The target is a GreA/GreB family elongation factor from Hyphomicrobiales.

Target sequence: MKRIKATATIVLLRRDQARLMQLANGWMASRPDFGDDLLAKLGAAKLVEQSDTTVQIGSTLVYASDNGENRQVTLVYPEQADIALGKVSVLTPIGSALLGRAAGDTVEVLGNDGRSRRLTIVQLVGDGNPAPQPKAA

Starting minibinder sequence: SSYRRLKVRVEFDDGEIIIADGLFDKDLGILQVTLTLPDRTEKFQVPADDKNVSSKKVEDYIAARLILLGLAKNVRVRVIQ

The two are predicted to dock like this:
């Protein structure tokens, strides 16, 4: 029998912790299961001044889902969110699950229907680095 | 990218009704709501999934977000297909 731990330690830029805690607390009233998990991750995070190996606010990454499709997203604060631009809010189940993780990590995302799915972080796209080559246009 | 377009009916305390645009992305598990007001446009994302995108739970997420943004003190929300 296997039980997956829901609150693995994440790496978090110190400059983002206070704002993320404030946002998570404000969100708690309508998202008890999501808000509790995010607050726990933020409180237990390993704080660093810089990281180019973990997903942070502003990071662009490629993930693969259980159904085999790869997708490139940029993790942002809620006010910058825009699905058409690939910008995913940290205050969503998928955004919060990706925060502080590294390439090669597999994360679980809990849906509103109570079912979880797995995503694997394939690659972090660094500043100035091109995204993985897409098919020809 | 298989988006599903929806409408979101927002009724404020004064009886004003605004129809916002919803863009549901099944892969991300996100409903993006775009609310156009006379002086600005607000865009935000809430959790959703394919079976529950018009559920009370999703509508409550949208309402809470509108309150947090300072757009309403109370609001009634319906997701319409």
């Amino acid at each position: 029998m296997k039980r997956i731990k829901a609150t693995a330690t994440i790496v978090l830029l110190r400059r983002d912790q206070a704002r993320l805690m404030q946002l998570a607390n404000g969100w708690m009233a309508s998202r008890p299961d999501f808000g509790d998990d995010l607050l726990a991750k933020l409180g237990a995070a390993k704080l660093v001044e810089q990281s180019d190996t973990t997903v942070q606010i502003g990071s662009t990454l490629v993930y693969a889902s259980d159904n085999g499709e790869n997708r490139q997203v940029t993790l942002v604060y809620p006010e910058q969110a825009d699905i058409a631009l690939g910008k995913v809010s940290v205050l969503t189940p998928i955004g919060s699950a990706l925060l502080g993780r590294a390439a090669g990590d597999t994360v679980e995302v809990l849906g509103n229907d109570g079912r979880s799915r797995r995503l694997t972080i394939v690659q972090l796209v660094g500043d100035g680095n091109p995204a993985p080559q897409p098919k020809a246009a | 990218s298989s988006y599903r377009r929806l409408k979101v009916r927002v009724e404020f305390d004064d009886g004003e009704i605004i129809i916002a645009d919803g863009l549901f992305d099944k892969d991300l598990g996100i409903l993006q709501v775009t609310l156009t007001l006379p002086d600005r446009t607000e865009k935000f994302q809430v959790p959703a999934d394919d079976k529950n995108v018009s559920s009370k739970k999703v509508e409550d997420y949208i309402a809470a977000r509108l309150i947090l943004l300072g757009l309403a003190k109370n609001v009634r929300v319906r997701v319409i297909q």

All structures and outcomes here are computed predictions, with no laboratory measurement behind them.

The first mutant makes the changes L23V and D25E in the starting binder, the initial reference. In the second strand, L23 grazes target I83, while D25 rests against I83 and forms a salt bridge with target R71. The predictions suggest that the pair may render the binder far less potent at binding the target. E25 keeps both contacts, but binder D27 loses its own bridge to R71, and binder Y3 and L28 leave I83. The longer acid may unsettle its neighbours, though its effect cannot be separated from that of L23V.

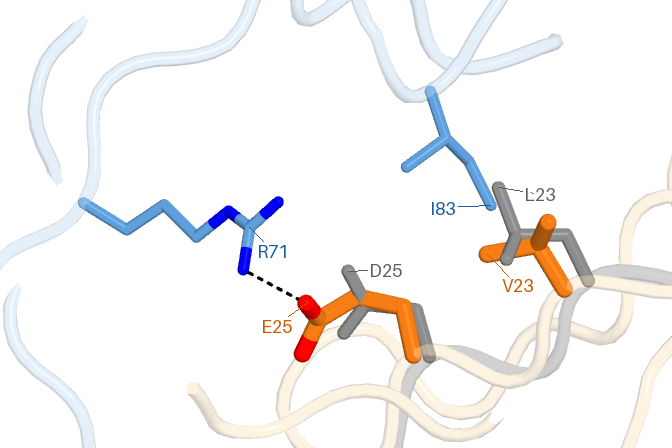
D25E and L23V beside target R71 and I83, with old side chains gray, new ones orange and target residues blue. Throughout, dashed lines are the polar contacts of just the one model drawn; the description keeps to bonds found in a majority of the models.

E42Q alters a fourth-strand residue that makes no lasting contact with the target. Against the reference, it is predicted to leave binding about the same, and it is not kept. Q42 also stays clear of the target, which probably explains why its charge matters little, although binder K43 no longer rests against target D82.

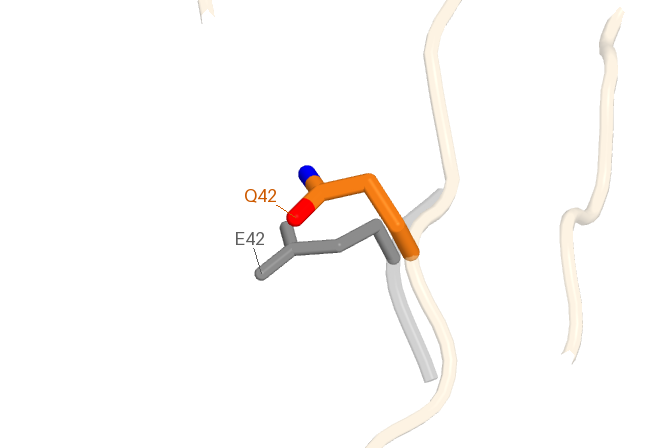
E42Q, with no target residue near enough to be drawn.

D25L and K57Q replace the acid paired with target R71 and a helix lysine lying against target N112. This mutant is computed to be a much weaker binder than the reference. L25 still touches target I83 but cannot form the salt bridge, Q57 only brushes target R31 and N112, and binder D27 loses its hydrogen bond to target Y63. The missing charge pair is a plausible cause, but either change could contribute.

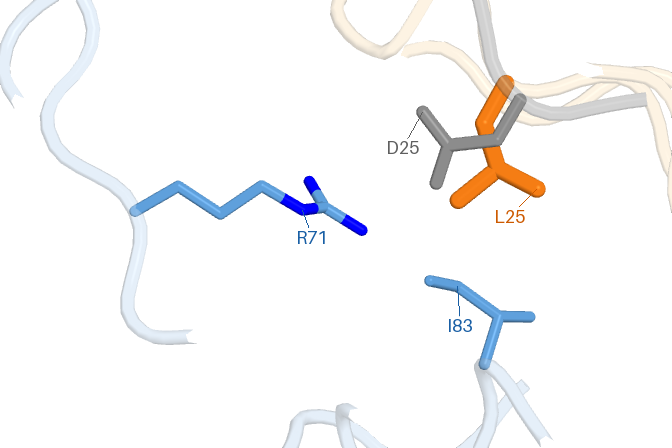
D25L with target R71 and I83.

The next mutant combines Q45Y and L68D. Q45, in the fourth strand, touches target A81 and hydrogen-bonds to the backbone of target K87 and S89; L68, in the helix, skims target G26 and W27. Together the changes may make the binder far less potent in predicted binding. Y45 bonds to the A81 backbone instead, D68 bonds to target S30, and contacts with target P93 and I94 disappear. A bulky ring probably cannot reproduce the bonding of the glutamine amide.

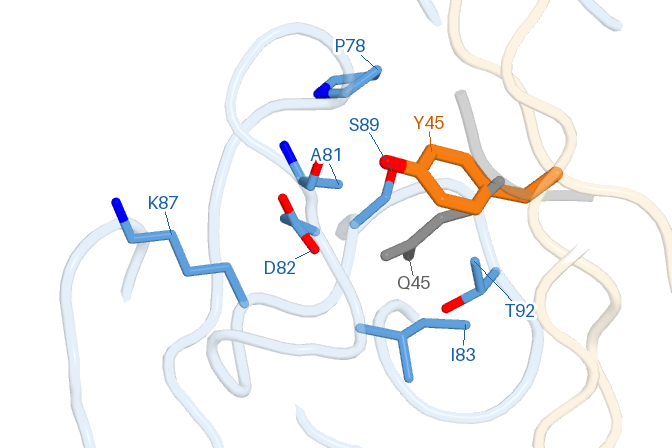
Q45Y among target A81, D82, I83, K87 and S89.

A48I enlarges a loop residue in marginal contact with target N112. Against the reference, it is predicted to give a poorer binder. I48 sits against N112, but binder P47 and D49 lose backbone-mediated hydrogen bonds with that residue, and D49 turns up beside target R31, D33 and F34. The added bulk seems to displace the loop.

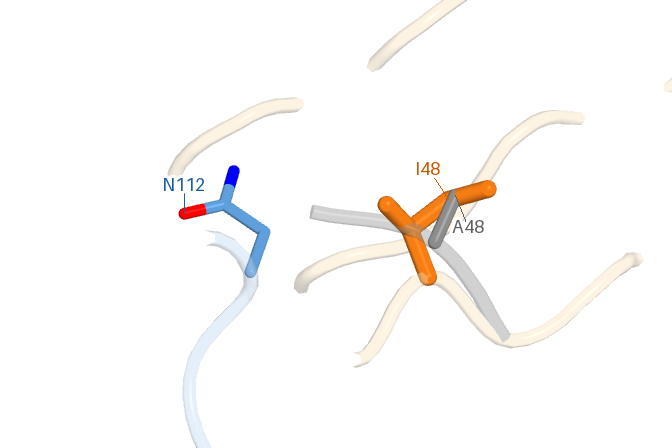
A48I beside target N112.

D25N and P47V alter the partner of target R71 and a fourth-strand proline that meets target P93 and bonds through its backbone to target N112. The mutant is expected to bind much more weakly than the reference. It cannot be placed reliably on the target, so contacts offer no explanation.

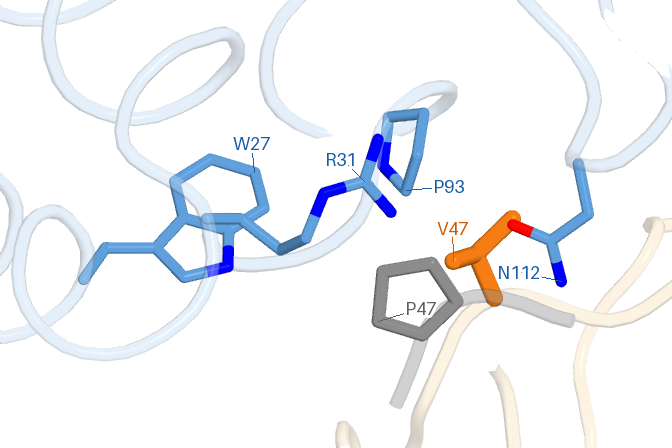
P47V with target W27, R31, P93 and N112.

I30E and Q45D introduce two acids. I30, in the third strand, lies against target I83, T92 and I94, and Q45 bonds to the target backbone at K87 and S89. As modelled, the pair may render the binder less potent than the reference. The binder shifts, E30 lacks the I94 contact, and D45 touches I83 without the former bonds. A charge likely suits this largely nonpolar patch poorly, and aspartate lacks glutamine's reach and hydrogen-bond donor.

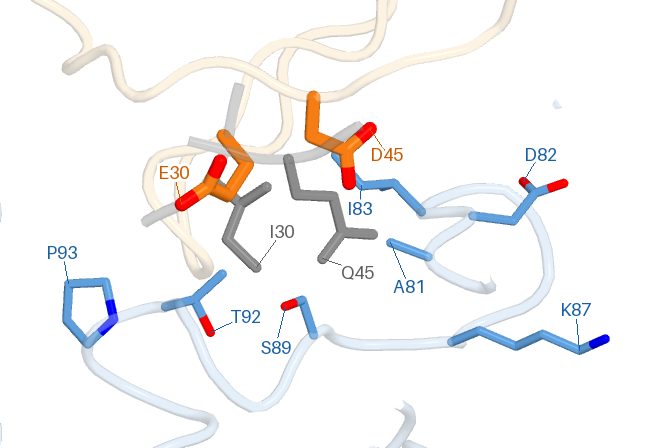
Q45D and I30E with target A81, I83, K87, S89 and T92.

I30S and A48I change the same isoleucine and the alanine near target N112. The predicted result is a poorer binder than the reference. The binder again moves: S30 keeps only a faint contact with target I83, I48 hardly reaches N112, and binder Q45 loses its bond to target K87. Both replacements of I30 fit a need for nonpolar bulk, but A48I is unfavorable by itself and could account for this result.

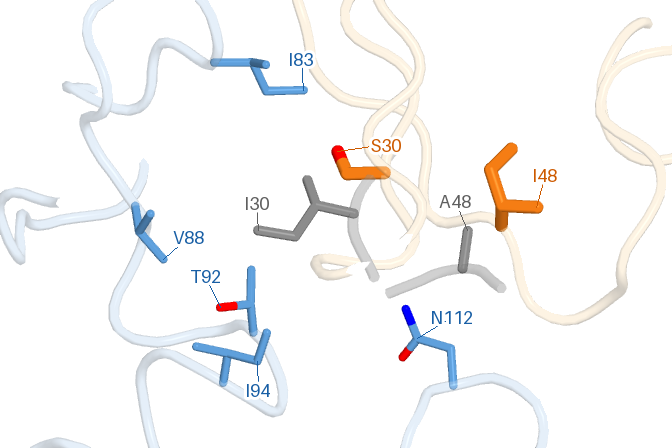
I30S and A48I with target I83, V88, T92, I94 and N112.

Q32E acts on a third-strand glutamine that lies against target D82 and I83 and hydrogen-bonds to the I83 backbone. This mutant is computed to be a stronger binder and becomes the reference. E32 keeps those contacts despite the like charge of D82. Binder L23 settles against I83 as D25 leaves it, and binder P47 reaches target W27. The gain may come from these adjustments, since the local contacts do not explain it.

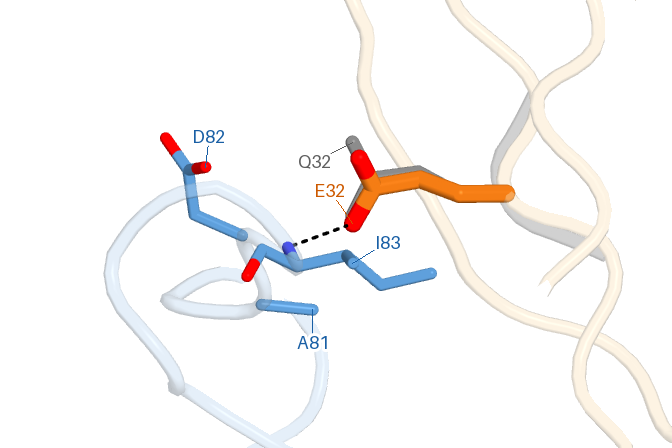
Q32E beside target A81, D82 and I83.

L28K and Y61W replace a loop leucine nestled among target Y63, R71 and V88 and a helix tyrosine resting on target R31. Relative to the new reference, they may leave predicted binding far weaker. No dependable bound arrangement emerges. Lysine beside R71 could be repelled, but there are no contacts to confirm this or to clear Y61W.

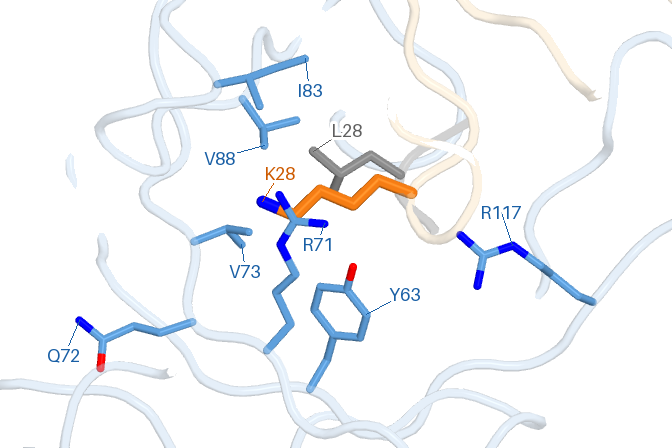
L28K laid onto the reference's pose, with target Y63, R71, V73, V88 and R117.

D49Q and V58L come next. Loop residue D49 touches target G111 and N112 and bonds to the backbone of N112 and D113, while helix residue V58 grazes N112. The pair is predicted to give a poorer binder than the reference. Q49 hydrogen-bonds to target D113 but gives up the backbone bonds, and L58 has no persistent partner. Those bonds may be worth more than relief from the repulsion between D49 and D113.

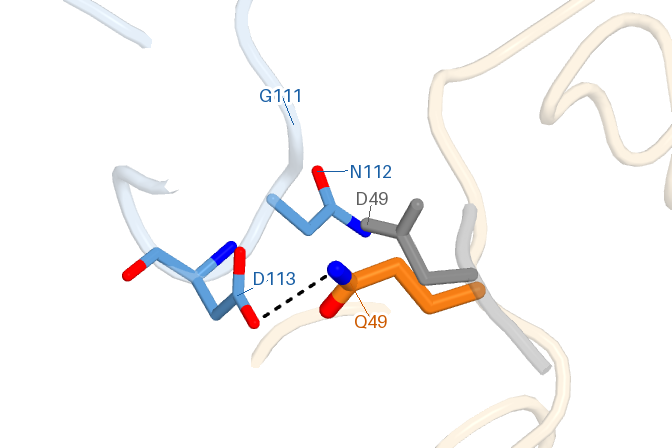
D49Q with target G111, N112 and D113.

D25E and K51S lengthen the acid bridging to target R71 and shorten a loop lysine that has no stable contact in this reference. The mutant is expected to be a weaker binder. E25 retains the bridge and S51 brushes target D113, but binder D27 loses its hydrogen bond to target Y63. Both mutants containing E25 disturb D27, suggesting that length matters here as well as charge.

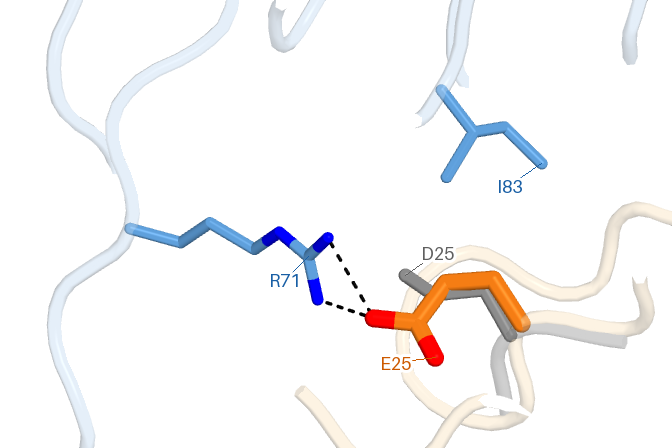
D25E with target R71 and I83.

Y61D and L68G alter two helix residues, the tyrosine on target R31 and the leucine just reaching target G26. They may render the binder more potent, according to the prediction, and both enter the reference. D61 forms a salt bridge with R31 and a hydrogen bond with target S30, while G68 makes no regular contact. The new charge pair is the likelier source of the gain, though neither change is tested alone.

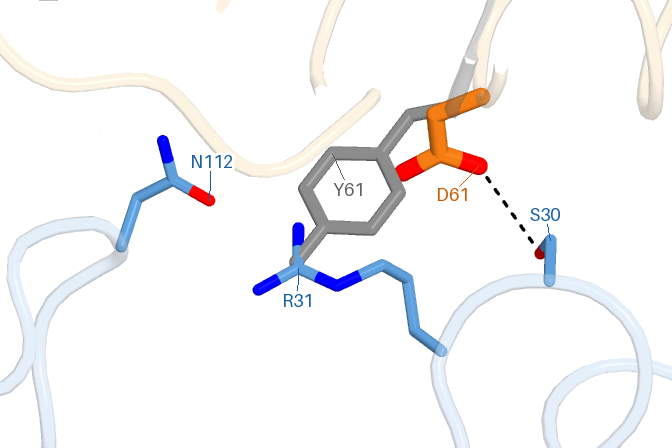
Y61D with target S30, R31 and N112.

P47K replaces the proline, which now lies against target F34, P93 and N112. Against the reference, it is predicted to give a far poorer binder. K47 keeps these neighbours and adds target G111 and a bond to the backbone of target L110, but binder D49 loses hydrogen bonds to target N112 and D113. Proline's rigid ring may hold the following loop in position.

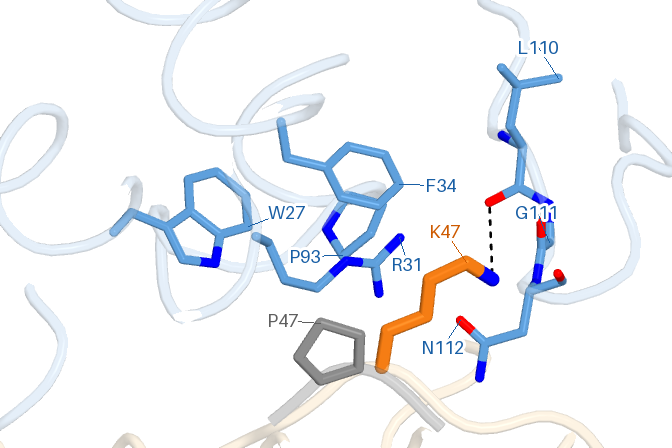
P47K among target F34, P93, L110, G111 and N112.

A48V puts a branched side chain in place of the alanine that skims target N112. The mutant is computed to be a much weaker binder than the reference. V48 adds no contact, while binder P47 leaves N112, D49 loses its bond to the target D113 backbone, and D27 loses a salt bridge with target R117. As with isoleucine, the loop appears to tolerate branching poorly.

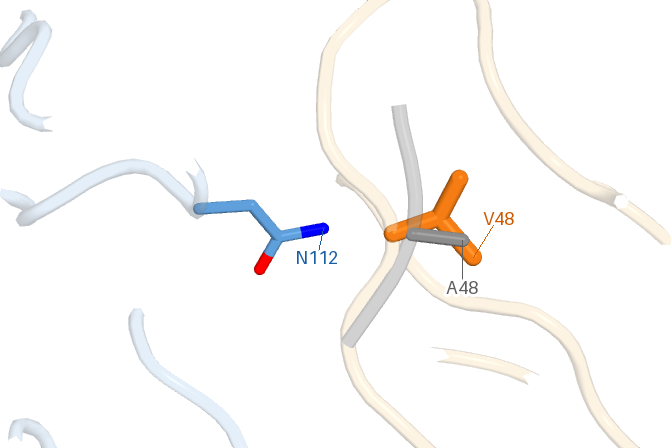
A48V beside target N112.

R65M and G68L exchange a helix arginine, bonded to the backbone of target L91, and restore leucine where glycine makes no contact. As modelled, they may make the binder more potent, and this mutant becomes the reference. M65 lies against target W27 and L91, L68 covers target L23, G26 and W27, and binder D61 also meets W27. The two nonpolar side chains probably help bury the surface around this tryptophan, in shares that remain unknown.

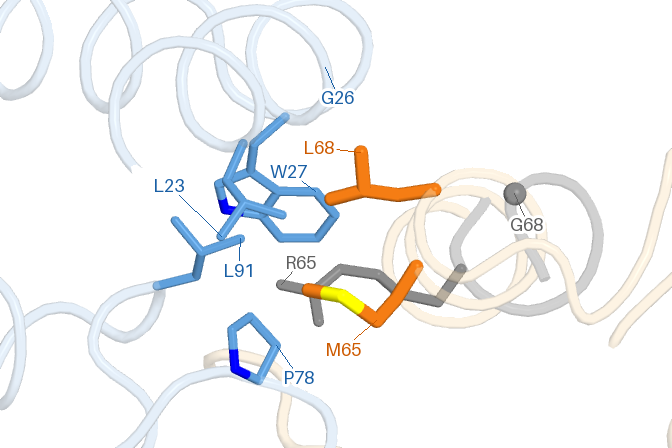
R65M and G68L with target L23, G26, W27, P78 and L91.

D61H and M65G replace two residues touching target W27: the acid bonded to target S30 and R31, and the methionine that also meets target L91. They are predicted to yield a poorer binder than the reference. H61 hydrogen-bonds to target R31 and N112 but forms no salt bridge, and G65 scarcely reaches W27. Lost charge pairing, lost nonpolar cover and glycine's low helix propensity could all contribute.

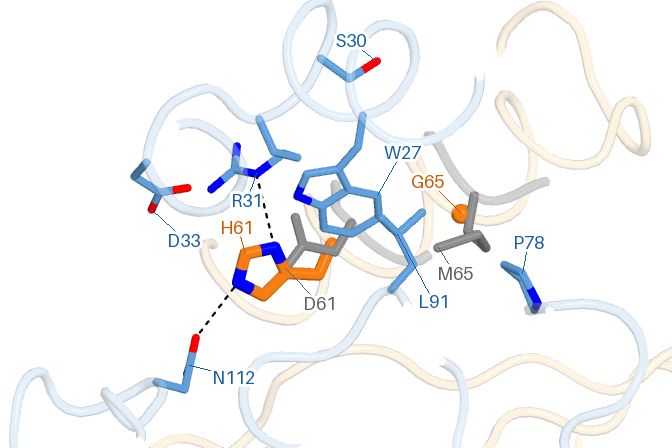
D61H and M65G with target W27, S30, R31, L91 and N112.

D27S and E32L remove two acids that sit near target acids. D27, close to target E69, bonds through its backbone to target R117, and E32 bonds to the backbone of target D82 and I83. The mutant is expected to bind far more weakly than the reference. S27 preserves the R117 bond, whereas L32 touches target A81, D82 and I83 without hydrogen bonding. Losing the polar anchor at position 32 plausibly outweighs any relief of repulsion.

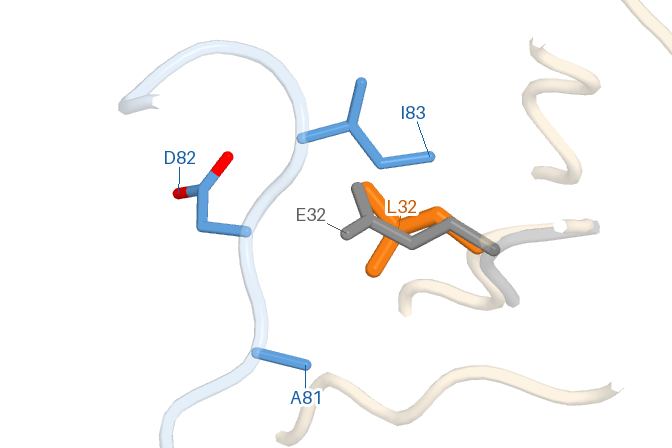
E32L beside target A81, D82 and I83.

E32D and L68H shorten that same glutamate and replace the leucine spanning target L23, G26 and W27. The prediction is that they may render the binder far less potent than the reference. D32 keeps the backbone bond to target I83 but not to target D82, and H68 only grazes target L23. Shorter reach and a more polar helix face may both count.

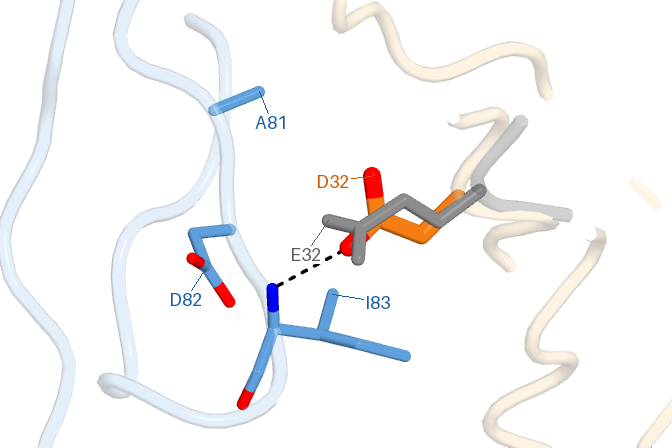
E32D beside target A81, D82 and I83.

The best design is the reference reached with R65M and G68L. Because position 68 returns to leucine, it differs from the start only by Q32E, Y61D and R65M. It is predicted to bind far better than the starting design, with a confidently modelled interface.

Final sequence: SSYRRLKVRVEFDDGEIIIADGLFDKDLGILEVTLTLPDRTEKFQVPADDKNVSSKKVEDDIAAMLILLGLAKNVRVRVIQ

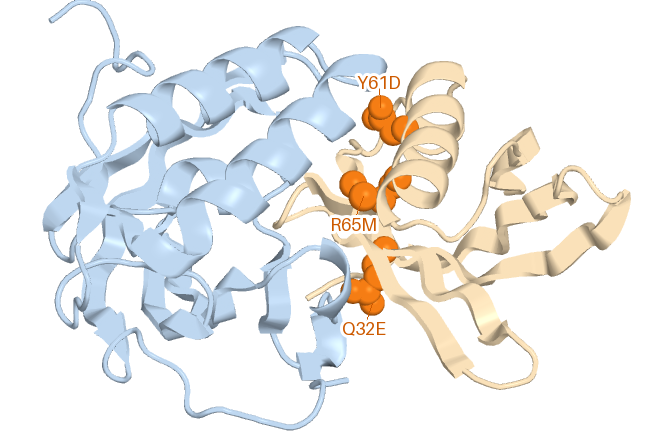
The whole final complex, with the target pale blue, the binder pale orange and side chains that differ from the start as orange spheres.

The predictions favor a binder whose strands and loops hydrogen-bond to the target's backbone: glutamate at 32 for target D82 and I83, glutamine at 45 for target K87 and S89, and aspartate at 49 for target D113. Proline at 47 and alanine at 48 appear to keep that aspartate in place. Aspartates at 25 and 61 pair with target R71 and R31, respectively. Nonpolar side chains suit positions 28 and 30, near target V88 and T92, and helix positions 65 and 68, around target W27, although glycine at 68 is tolerated alongside Y61D.

The predictions disfavor branched residues at 48 and lysine at 47. On the less direct evidence of paired changes, they also disfavor lengthening or neutralizing binder D25, placing polar residues at 28 or 30, and trading bonds to the target backbone for added bulk. A nearby like charge is not sufficient reason to remove an acid that makes such bonds.